# Designing an antibody Fv against a Streptomyces WXG100 protein

The target is a WXG100 family type VII secretion target from Streptomyces.

Target sequence: MPGLTRSEESATRNGISSTEEAFSNIQVCRQDVENTKMNLGNSYGGSDGKKYQELLQQWDDQAEVISKNLNDVISTLNETLRQNNLTQGSQQEAVDQEFSQAQSIFDSLRG

Starting Fv, numbered sequentially along each chain: VH: EVTLKESGPALVKPTQTLTLTCTFSGFSLSEKKVAVGWIRQPPGKALEWLANIDWKDKKYYNPSLKNRLTISKDTSKNQVVLTMTNMDPVDTATYYCARQLDTPFDVWGQGTMVTVSS VL: DIQMTQSPSSLSASVGDRVTITCLASEDIRLMLAWYQQKPGKAPKLLIYAAKVLQSGVPSRFSGSGSGTDYTLTISSLQPEDFATYYCQQSNSTPYTFGGGTKVEIK

Co-folded model of the target and the binder:
């Protein structure tokens, strides 16, 4: 079958958009975490505050890795769509897995 | 509250070296993923990035100006210093320092106008 | 180096108008794009980063969109305080580069 159908292209563009939304949502979470770290610094009252700030920093380190992976997936999806050789299911599954991982890590830190 | 303030001479003669100091408060360059950068803006023109220095003391320079720029920090004083050699009238601009937190320049100083003329 | 082409260079609009500003990168910048607002005599103010994430305290009438090389800033309903010059900036790679600016003027 030559190229993508209009239906397949539309579903692929929605998948790319969902991936970009996942990336953006992680940046919002990173913003919230950074604000929390700053508030702990302002209200800092001992070793418990330092330990929690360090935990938030470790979370941000992981969120950064996931963000870079999502950026790479976004770039690959755009390249594949331009070449008109896209196989939708496997790329959307990879996006969903990256987003779920980021959200799970964030939720466990809020615990 | 995060603030940055630029200081240095308002007037520099051609060929002289410009030294600008950014003094900041509300954060430290020892904090992870924090950087301070310098951006300039000639009157009525667009912004141009000059240099960054990050928390690991890694330095980044605009290649078009690389041989003229030196950036350094003094973390204990909360200062970043930019030196720009061989100043020319086209370097007349407002010079800003700004905090970079991961990707964006999220907080800017008020800027300092530097005029280069005979 | 990544060149940023911003358009239009200026526009005139009325309060309540929907305004769009575009920024084209010479290569893929992977959503590493920021939008700044600058009023005369003032430093730039960060509005949006990562292409579409609103900075804290920025009104929701501002939004960012785009991917790859093509990005857009939208002001859904222009307010009197929004008359300013707007700049995009890529942070995908050094040297960090800015667009030429878009001046939004009162009609």
């Amino acid at each position: 079958m030559p190229g993508l159908t209009r239906s397949e292209e539309s579903a692929t563009r929605n998948g790319i958009s969902s991936t970009e939304e996942a990336f953006s949502n992680i940046q919002v979470c990173r913003q919230d975490v950074e604000n929390t770290k700053m508030n702990l610094g302002n209200s800092y009252g001992g070793s418990d505050g330092k330990k929690y700030q360090e935990l938030l920093q470790q979370w941000d380190d992981q969120a950064e890795v996931i963000s870079k992976n999502l950026n790479d997936v976004i770039s690959t999806l755009n390249e594949t769509l331009r070449q008109n050789n896209l196989t939708q299911g496997s790329q959307q599954e990879a996006v969903d897995q990256e987003f779920s991982q980021a959200q799970s890590i964030f939720d466990s830190l809020r615990g | 509250e995060v603030t940055l303030k630029e200081s240095g001479p308002a007037l520099v003669k051609p060929t002289q070296t410009l030294t600008l100091t950014c003094t900041f408060s509300g954060f430290s360059l020892s904090e992870k993923k924090v950087a301070v950068g310098w951006i300039r803006q000639p009157p009525g023109k667009a912004l141009e990035w000059l240099a960054n220095i990050d928390w690991k003391d890694k330095k980044y320079y605009n290649p078009s100006l690389k041989n003229r720029l030196t950036i350094s920090k003094d973390t204990s004083k909360n200062q970043v210093v930019l030196t720009m050699t061989n100043m020319d009238p086209v370097d007349t601009a407002t010079y800003y320092c700004a905090r970079q937190l991961d990707t964006p320049f999220d907080v800017w100083g008020q800027g300092t106008m530097v005029t280069v003329s005979s | 180096d990544i060149q940023m082409t911003q358009s239009p260079s200026s526009l005139s609009a009325s309060v309540g108008d929907r305004v769009t500003i575009t920024c084209l990168a010479s290569e893929d910048i992977r959503l590493m794009l920021a939008w700044y607002q600058q009023k005369p005599g003032k430093a730039p103010k960060l509005l949006i980063y990562a292409a579409k994430v609103l900075q804290s305290g920025v009104p929701s009438r501002f939004s960012g969109s785009g991917s790859g090389t093509d990005y857009t800033l939208t002001i859904s309903s222009l307010q009197p305080e929004d008359f300013a010059t707007y700049y995009c900036q890529q942070s995908n790679s050094t040297p960090y580069t800015f667009g030429g600016g878009t001046k939004v003027e009162i009609k």

All structures and outcomes here are predicted by a model, and none comes from an experiment.

## The CDR loops and nearby framework

Heavy Lys33 forms salt bridges with target Asp60, Asp61 and Glu64, while light Val53 rests against target Ser24, Gln27 and Val28. What happens on mutating heavy lysine 33 to arginine and light valine 53 to isoleucine?

Result: The variant ranks far worse than its parent, the best design so far. It cannot be placed reliably on the target, so contacts cannot explain why.

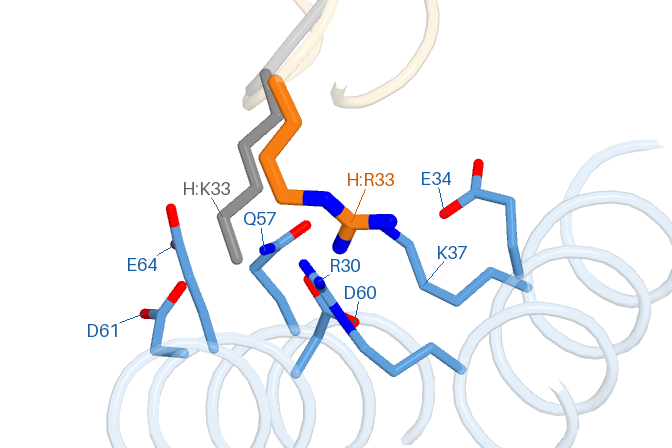
Heavy lysine 33 to arginine, overlaid on the parent's pose near target Asp60, Asp61 and Glu64, with the old side chain gray, the new orange and target residues blue. Dashes in these pictures mark polar contacts in a single prediction; a bond that most other predictions lack is treated as absent in the text.

Light Leu31 packs against target Glu20 and Phe23. What does leucine 31 to isoleucine do?

Result: Predicted binding is far weaker, with no dependable pose. Isoleucine is similarly hydrophobic but branches nearer the backbone, so shape probably matters here.

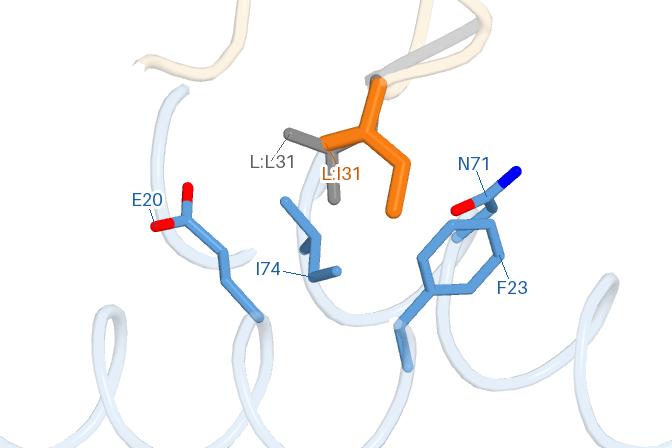
Light leucine 31 to isoleucine, overlaid on the parent's pose near target Glu20 and Phe23.

Light Arg30 contacts target Asn71 and pairs with target Asp72, while light Ser56 hydrogen-bonds to target Gln31. How about arginine 30 to alanine with serine 56 to glycine?

Result: This ranks far worse, and its placement is uncertain. Removing polar side chains at two separate sites may cost too many contacts.

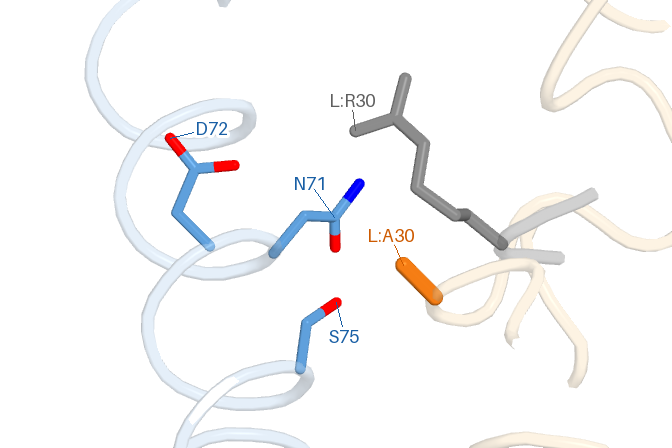
Light arginine 30 to alanine, near target Asn71 and Asp72.

Heavy Lys33 and light Arg30 both face target carboxylates. What follows from heavy lysine 33 to arginine with light arginine 30 to lysine?

Result: Predicted binding is about the same, and the parent stays. Light Lys30 keeps arginine's contacts, and heavy Arg33 retains salt bridges to target Asp60 and Asp61, though not Glu64. Preserving charge seems sufficient here, casting suspicion on light Ile53 in the first variant.

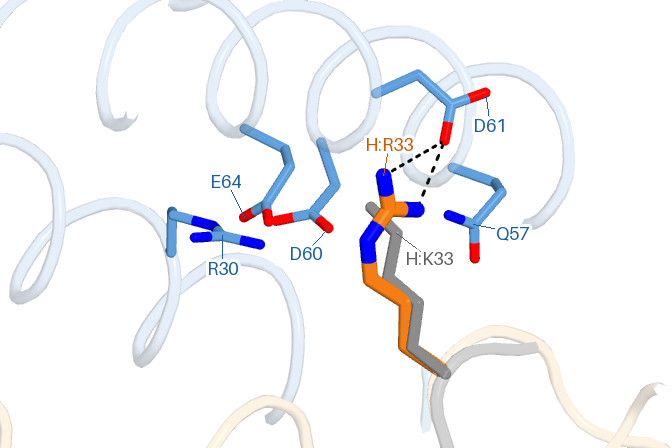
Heavy lysine 33 to arginine, near target Asp60, Asp61 and Glu64.

Light Tyr49, in the framework, hydrogen-bonds to target Gln31, and light Val53 covers the neighboring helix surface. What comes of tyrosine 49 to aspartate with valine 53 to leucine?

Result: The pair is predicted to weaken binding greatly, leaving no trustworthy pose. Aspartate may be too short or costly to bury, or leucine may crowd the helix.

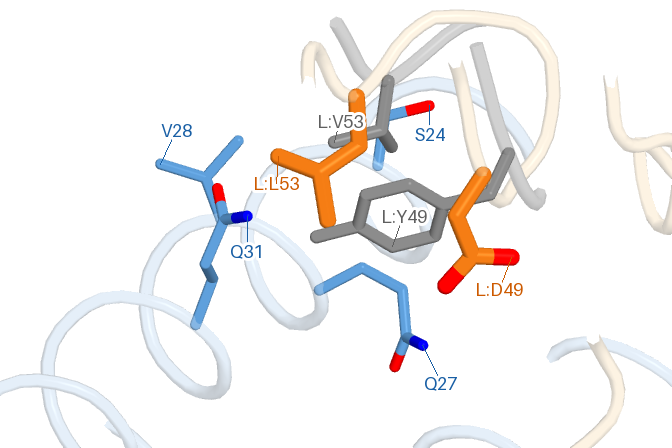
Light tyrosine 49 to aspartate and valine 53 to leucine, near target Gln27, Val28 and Gln31.

## CDR-H3 and the first loop of each chain

Heavy Pro104, in CDR-H3, makes no consistent contact with the target. Does proline 104 to arginine matter?

Result: Predicted binding is stronger, and this variant becomes the parent. Arginine makes no consistent contact either, so contacts do not explain the gain. Loop shape or long-range attraction to the acidic target might.

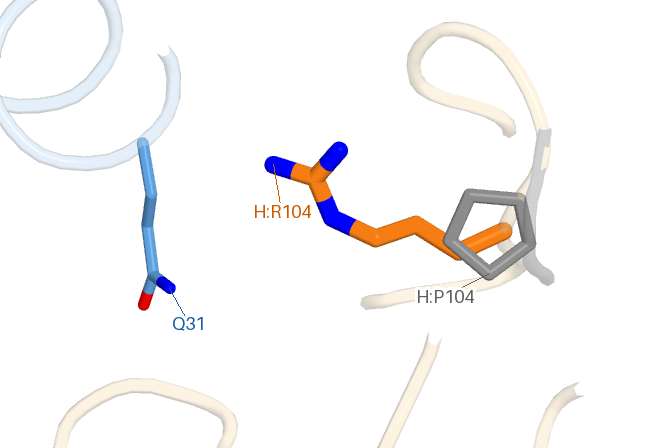
Heavy proline 104 to arginine, with target Gln31.

In this parent, heavy Lys33 still pairs with target Asp60, Asp61 and Glu64, and light Arg30 with target Asp72. How do heavy lysine 33 to arginine and light arginine 30 to lysine fare now?

Result: They rank worse. Light Lys30 keeps its contacts, but heavy Arg33 pairs with target Glu34 and Asp60, and two light-chain contacts with target Gln31 vanish as heavy Arg104 bonds to it. Arginine may fit the acidic patch less well in this background.

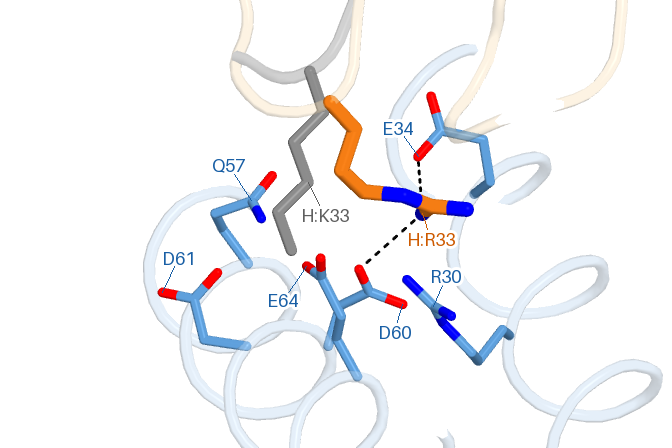
Heavy lysine 33 to arginine, near target Glu34, Asp60, Asp61 and Glu64.

Heavy Arg104 has no lasting target partner, and light Met32 only grazes target Phe23 and Asn71. What about heavy arginine 104 to tyrosine with light methionine 32 to asparagine?

Result: Predicted binding is weaker. Heavy Tyr104 finds no partner, light Asn32 loses touch with target Phe23, and light Tyr49 stops packing against target Gln31. Lost charge or lost hydrophobic surface could be responsible.

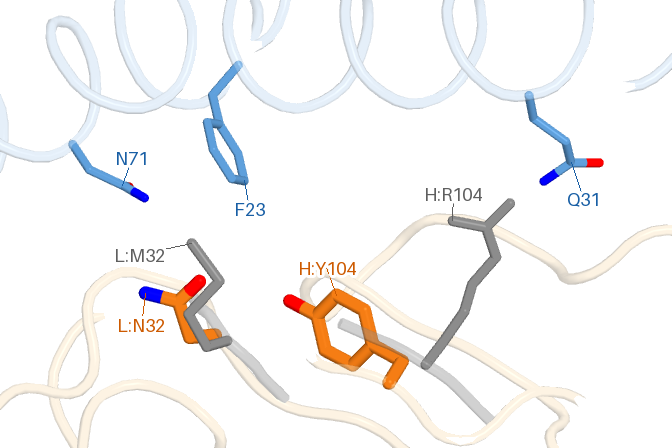
Light methionine 32 to asparagine and heavy arginine 104 to tyrosine, with target Phe23, Gln31 and Asn71.

Light Arg30 holds target Asn71 and Asp72, and light Leu31 leans on target Phe23. What is the effect of arginine 30 to serine with leucine 31 to asparagine?

Result: The variant ranks far worse and has no reliable placement. Small polar residues probably replace neither the charge nor the hydrophobic packing.

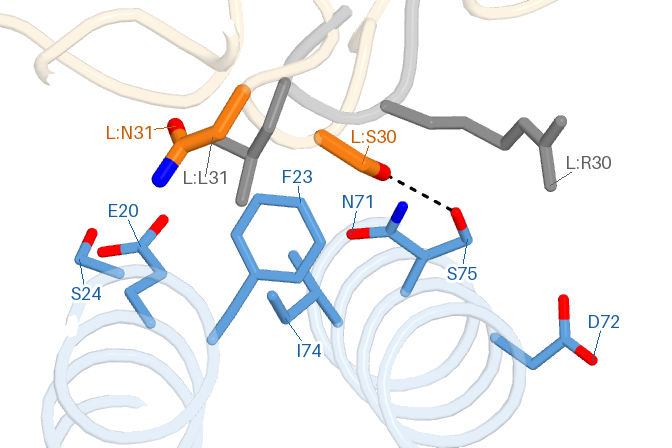
Light arginine 30 to serine and leucine 31 to asparagine, near target Phe23, Asn71 and Asp72.

Heavy Val34 lacks a regular target contact, while light Met32 brushes target Phe23 and Asn71. What do heavy valine 34 to methionine and light methionine 32 to tryptophan do?

Result: Together they are predicted to strengthen binding, and both carry forward. Light Trp32 packs against target Phe23, and heavy Met34 just reaches target Glu34 and Met38. The larger side chains plausibly fill spare space, though neither can be credited alone.

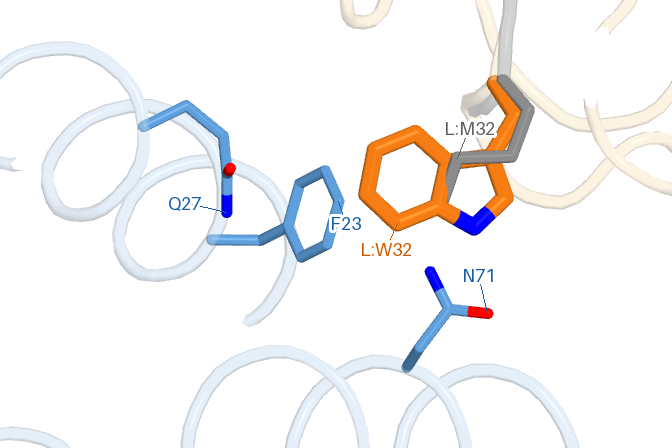
Light methionine 32 to tryptophan, near target Phe23, Gln27 and Asn71.

## Around target Gln57 and Gln31

Heavy Lys32 lies against target Gln57 and pairs with target Asp61, while light Tyr49 bonds to and packs against target Gln31. How does heavy lysine 32 to asparagine with light tyrosine 49 to histidine fare?

Result: It ranks better and becomes the parent. Heavy Asn32 trades the salt bridge for a hydrogen bond to target Gln57, and light His49 keeps the bond to target Gln31. Light Trp32 gains packing against target Gln27, while light Ser56 releases target Gln31. Compact polar side chains may suit these glutamines.

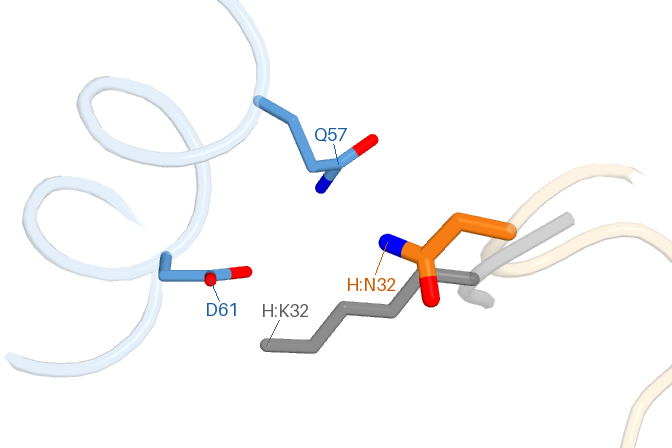
Heavy lysine 32 to asparagine, near target Gln57 and Asp61.

Heavy Asn32 now bonds to target Gln57, and light Val53 touches target Gln27 and Val28. What happens with heavy asparagine 32 to lysine and light valine 53 to isoleucine?

Result: Predicted binding is weaker, although the salt bridge to target Asp61 returns and light Ile53 reaches target Ser24. Losing the bond to target Gln57, or light Trp32's packing against target Gln27, may outweigh these gains.

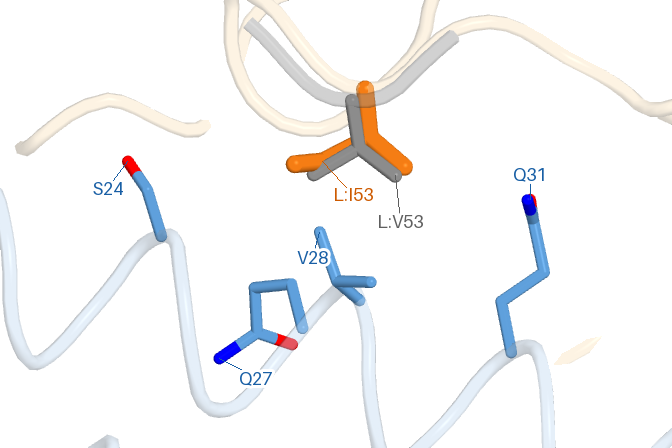
Light valine 53 to isoleucine, near target Ser24, Gln27 and Val28.

Light His49 hydrogen-bonds to target Gln31. What does reverting histidine 49 to tyrosine do by itself?

Result: The reversion ranks worse, so histidine is preferred in this parent. Tyrosine keeps the bond and even adds packing, leaving the preference unexplained by contacts.

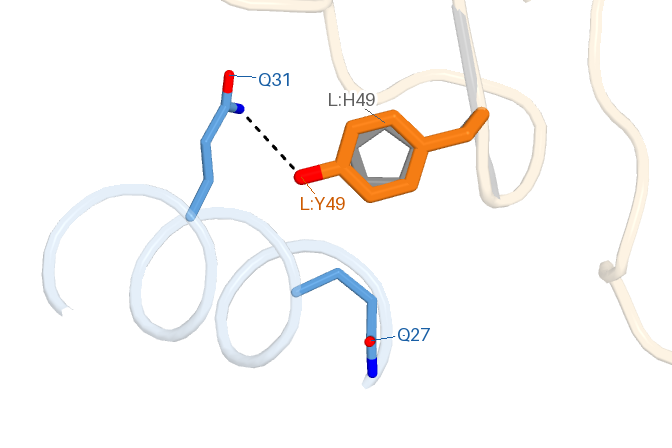
Light histidine 49 to tyrosine, with the parent overlaid on the variant's pose near target Gln27 and Gln31.

## CDR-L1 and the interface edges

Light Arg30 engages target Asn71 and Asp72, and light Leu31 sits against target Glu20 and Phe23. What follows from arginine 30 to lysine with leucine 31 to glycine?

Result: Predicted binding is far weaker. Light Lys30 keeps only its packing against target Asn71, and light Gly31 scarcely meets target Phe23. Glycine probably leaves a gap and loosens the loop.

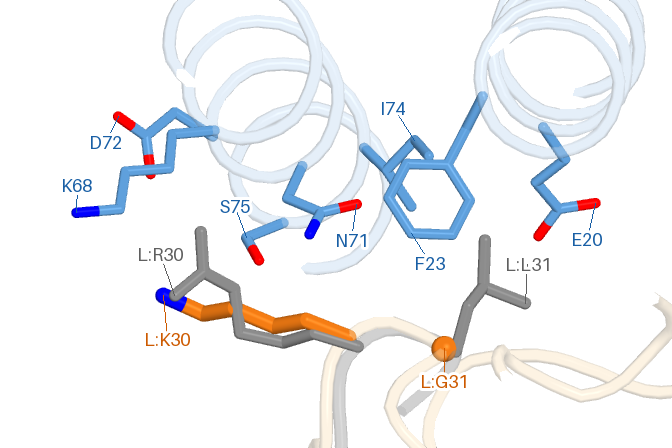
Light arginine 30 to lysine and leucine 31 to glycine, near target Phe23, Asn71 and Asp72.

Light Lys52 skims target Ser24, while light Arg30 has its usual target partners, Asn71 and Asp72. How about arginine 30 to asparagine with lysine 52 to tyrosine?

Result: This ranks far worse, without a credible pose. Every variant lacking a long, positive side chain at light 30 fares similarly, though each carries a second mutation.

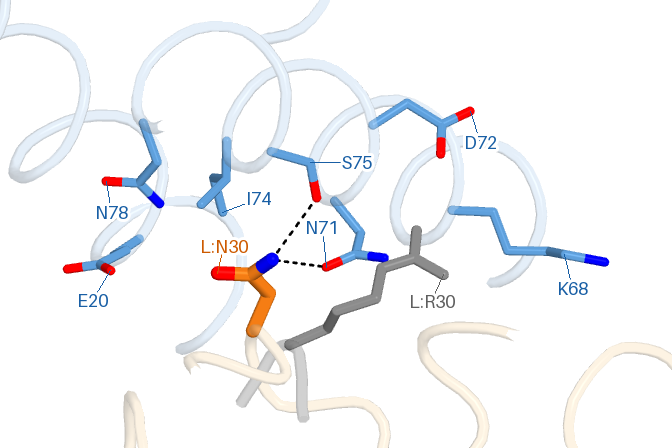
Light arginine 30 to asparagine, near target Asn71 and Asp72.

Heavy Arg99, in CDR-H3, makes glancing contact with target Met38. Does arginine 99 to lysine matter?

Result: The ranking is essentially unchanged, and the parent stays. The contact fades, suggesting it contributes little.

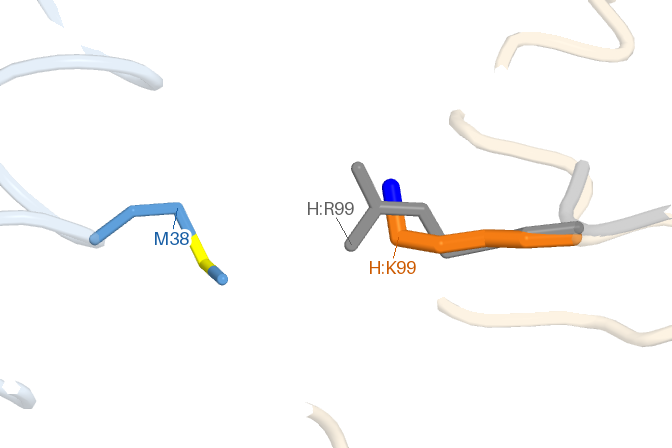
Heavy arginine 99 to lysine, with target Met38.

Light Asp28 only just touches target Ser75. What does aspartate 28 to arginine do?

Result: Predicted binding holds roughly level, and the mutation is not kept. Light Arg28 rests against target Asn78, and this edge appears to tolerate either charge.

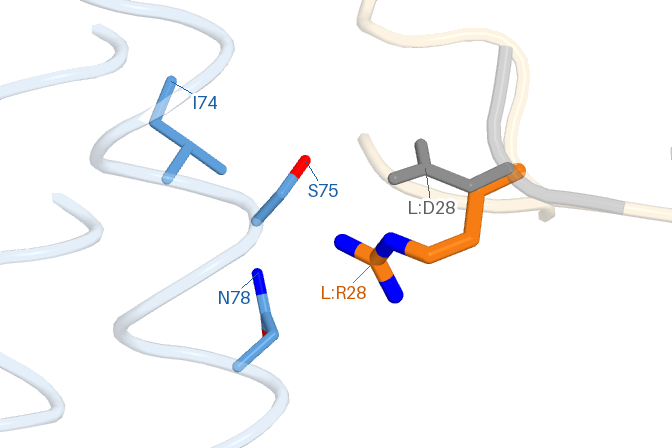
Light aspartate 28 to arginine, near target Ser75 and Asn78.

Light Arg30 has packing and a backbone hydrogen bond with target Asn71, plus a salt bridge to target Asp72. What about arginine 30 to lysine alone?

Result: It ranks about the same, so the parent remains. Only the salt bridge is lost, suggesting it is dispensable. This points to glycine as the main problem in the earlier light Lys30 and Gly31 variant.

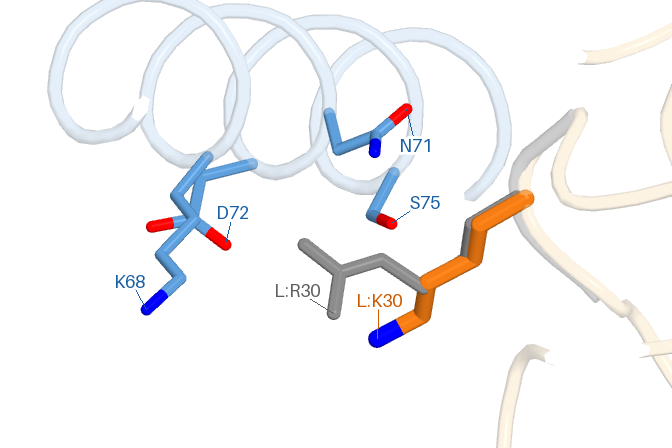
Light arginine 30 to lysine, near target Asn71 and Asp72.

## The whole interface

The best design combines heavy lysine 32 to asparagine, valine 34 to methionine and proline 104 to arginine with light methionine 32 to tryptophan and tyrosine 49 to histidine. It ranks far better than the start, and its interface is predicted with moderate confidence.

Final sequence: VH: EVTLKESGPALVKPTQTLTLTCTFSGFSLSENKMAVGWIRQPPGKALEWLANIDWKDKKYYNPSLKNRLTISKDTSKNQVVLTMTNMDPVDTATYYCARQLDTRFDVWGQGTMVTVSS VL: DIQMTQSPSSLSASVGDRVTITCLASEDIRLWLAWYQQKPGKAPKLLIHAAKVLQSGVPSRFSGSGSGTDYTLTISSLQPEDFATYYCQQSNSTPYTFGGGTKVEIK

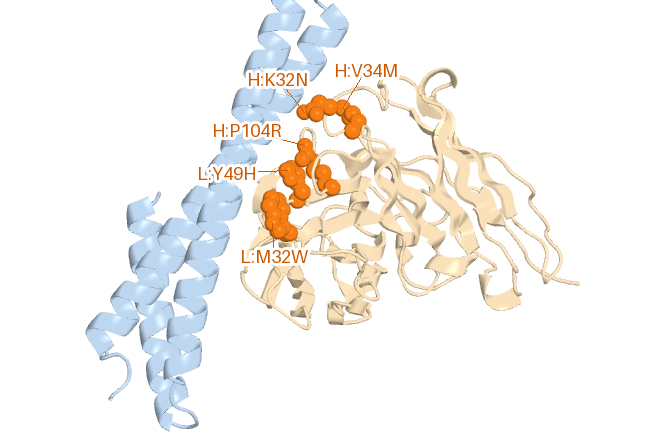
The final complex, with the target pale blue, the binder pale orange and side chains that differ from the start as orange spheres.

The predictions favor closely fitted hydrophobic cover over target Phe23, Gln27 and Val28: leucine at light 31, tryptophan at light 32 and valine at light 53. The tryptophan shares its credit with heavy Met34, which lies against target Met38.

Around that patch, they favor histidine at light 49 for target Gln31 and, less certainly, asparagine at heavy 32 for target Gln57. They also favor lysine at heavy 33 facing target Asp60, Asp61 and Glu64, arginine or lysine at light 30 beside target Asn71 and Asp72, and arginine at heavy 104 despite its lack of a steady partner.

They argue against shrinking or reshaping light Leu31 and, from paired mutations only, against short neutral residues at light 30, aspartate at light 49 and larger residues at light 53. An added contact alone does not ensure stronger predicted binding.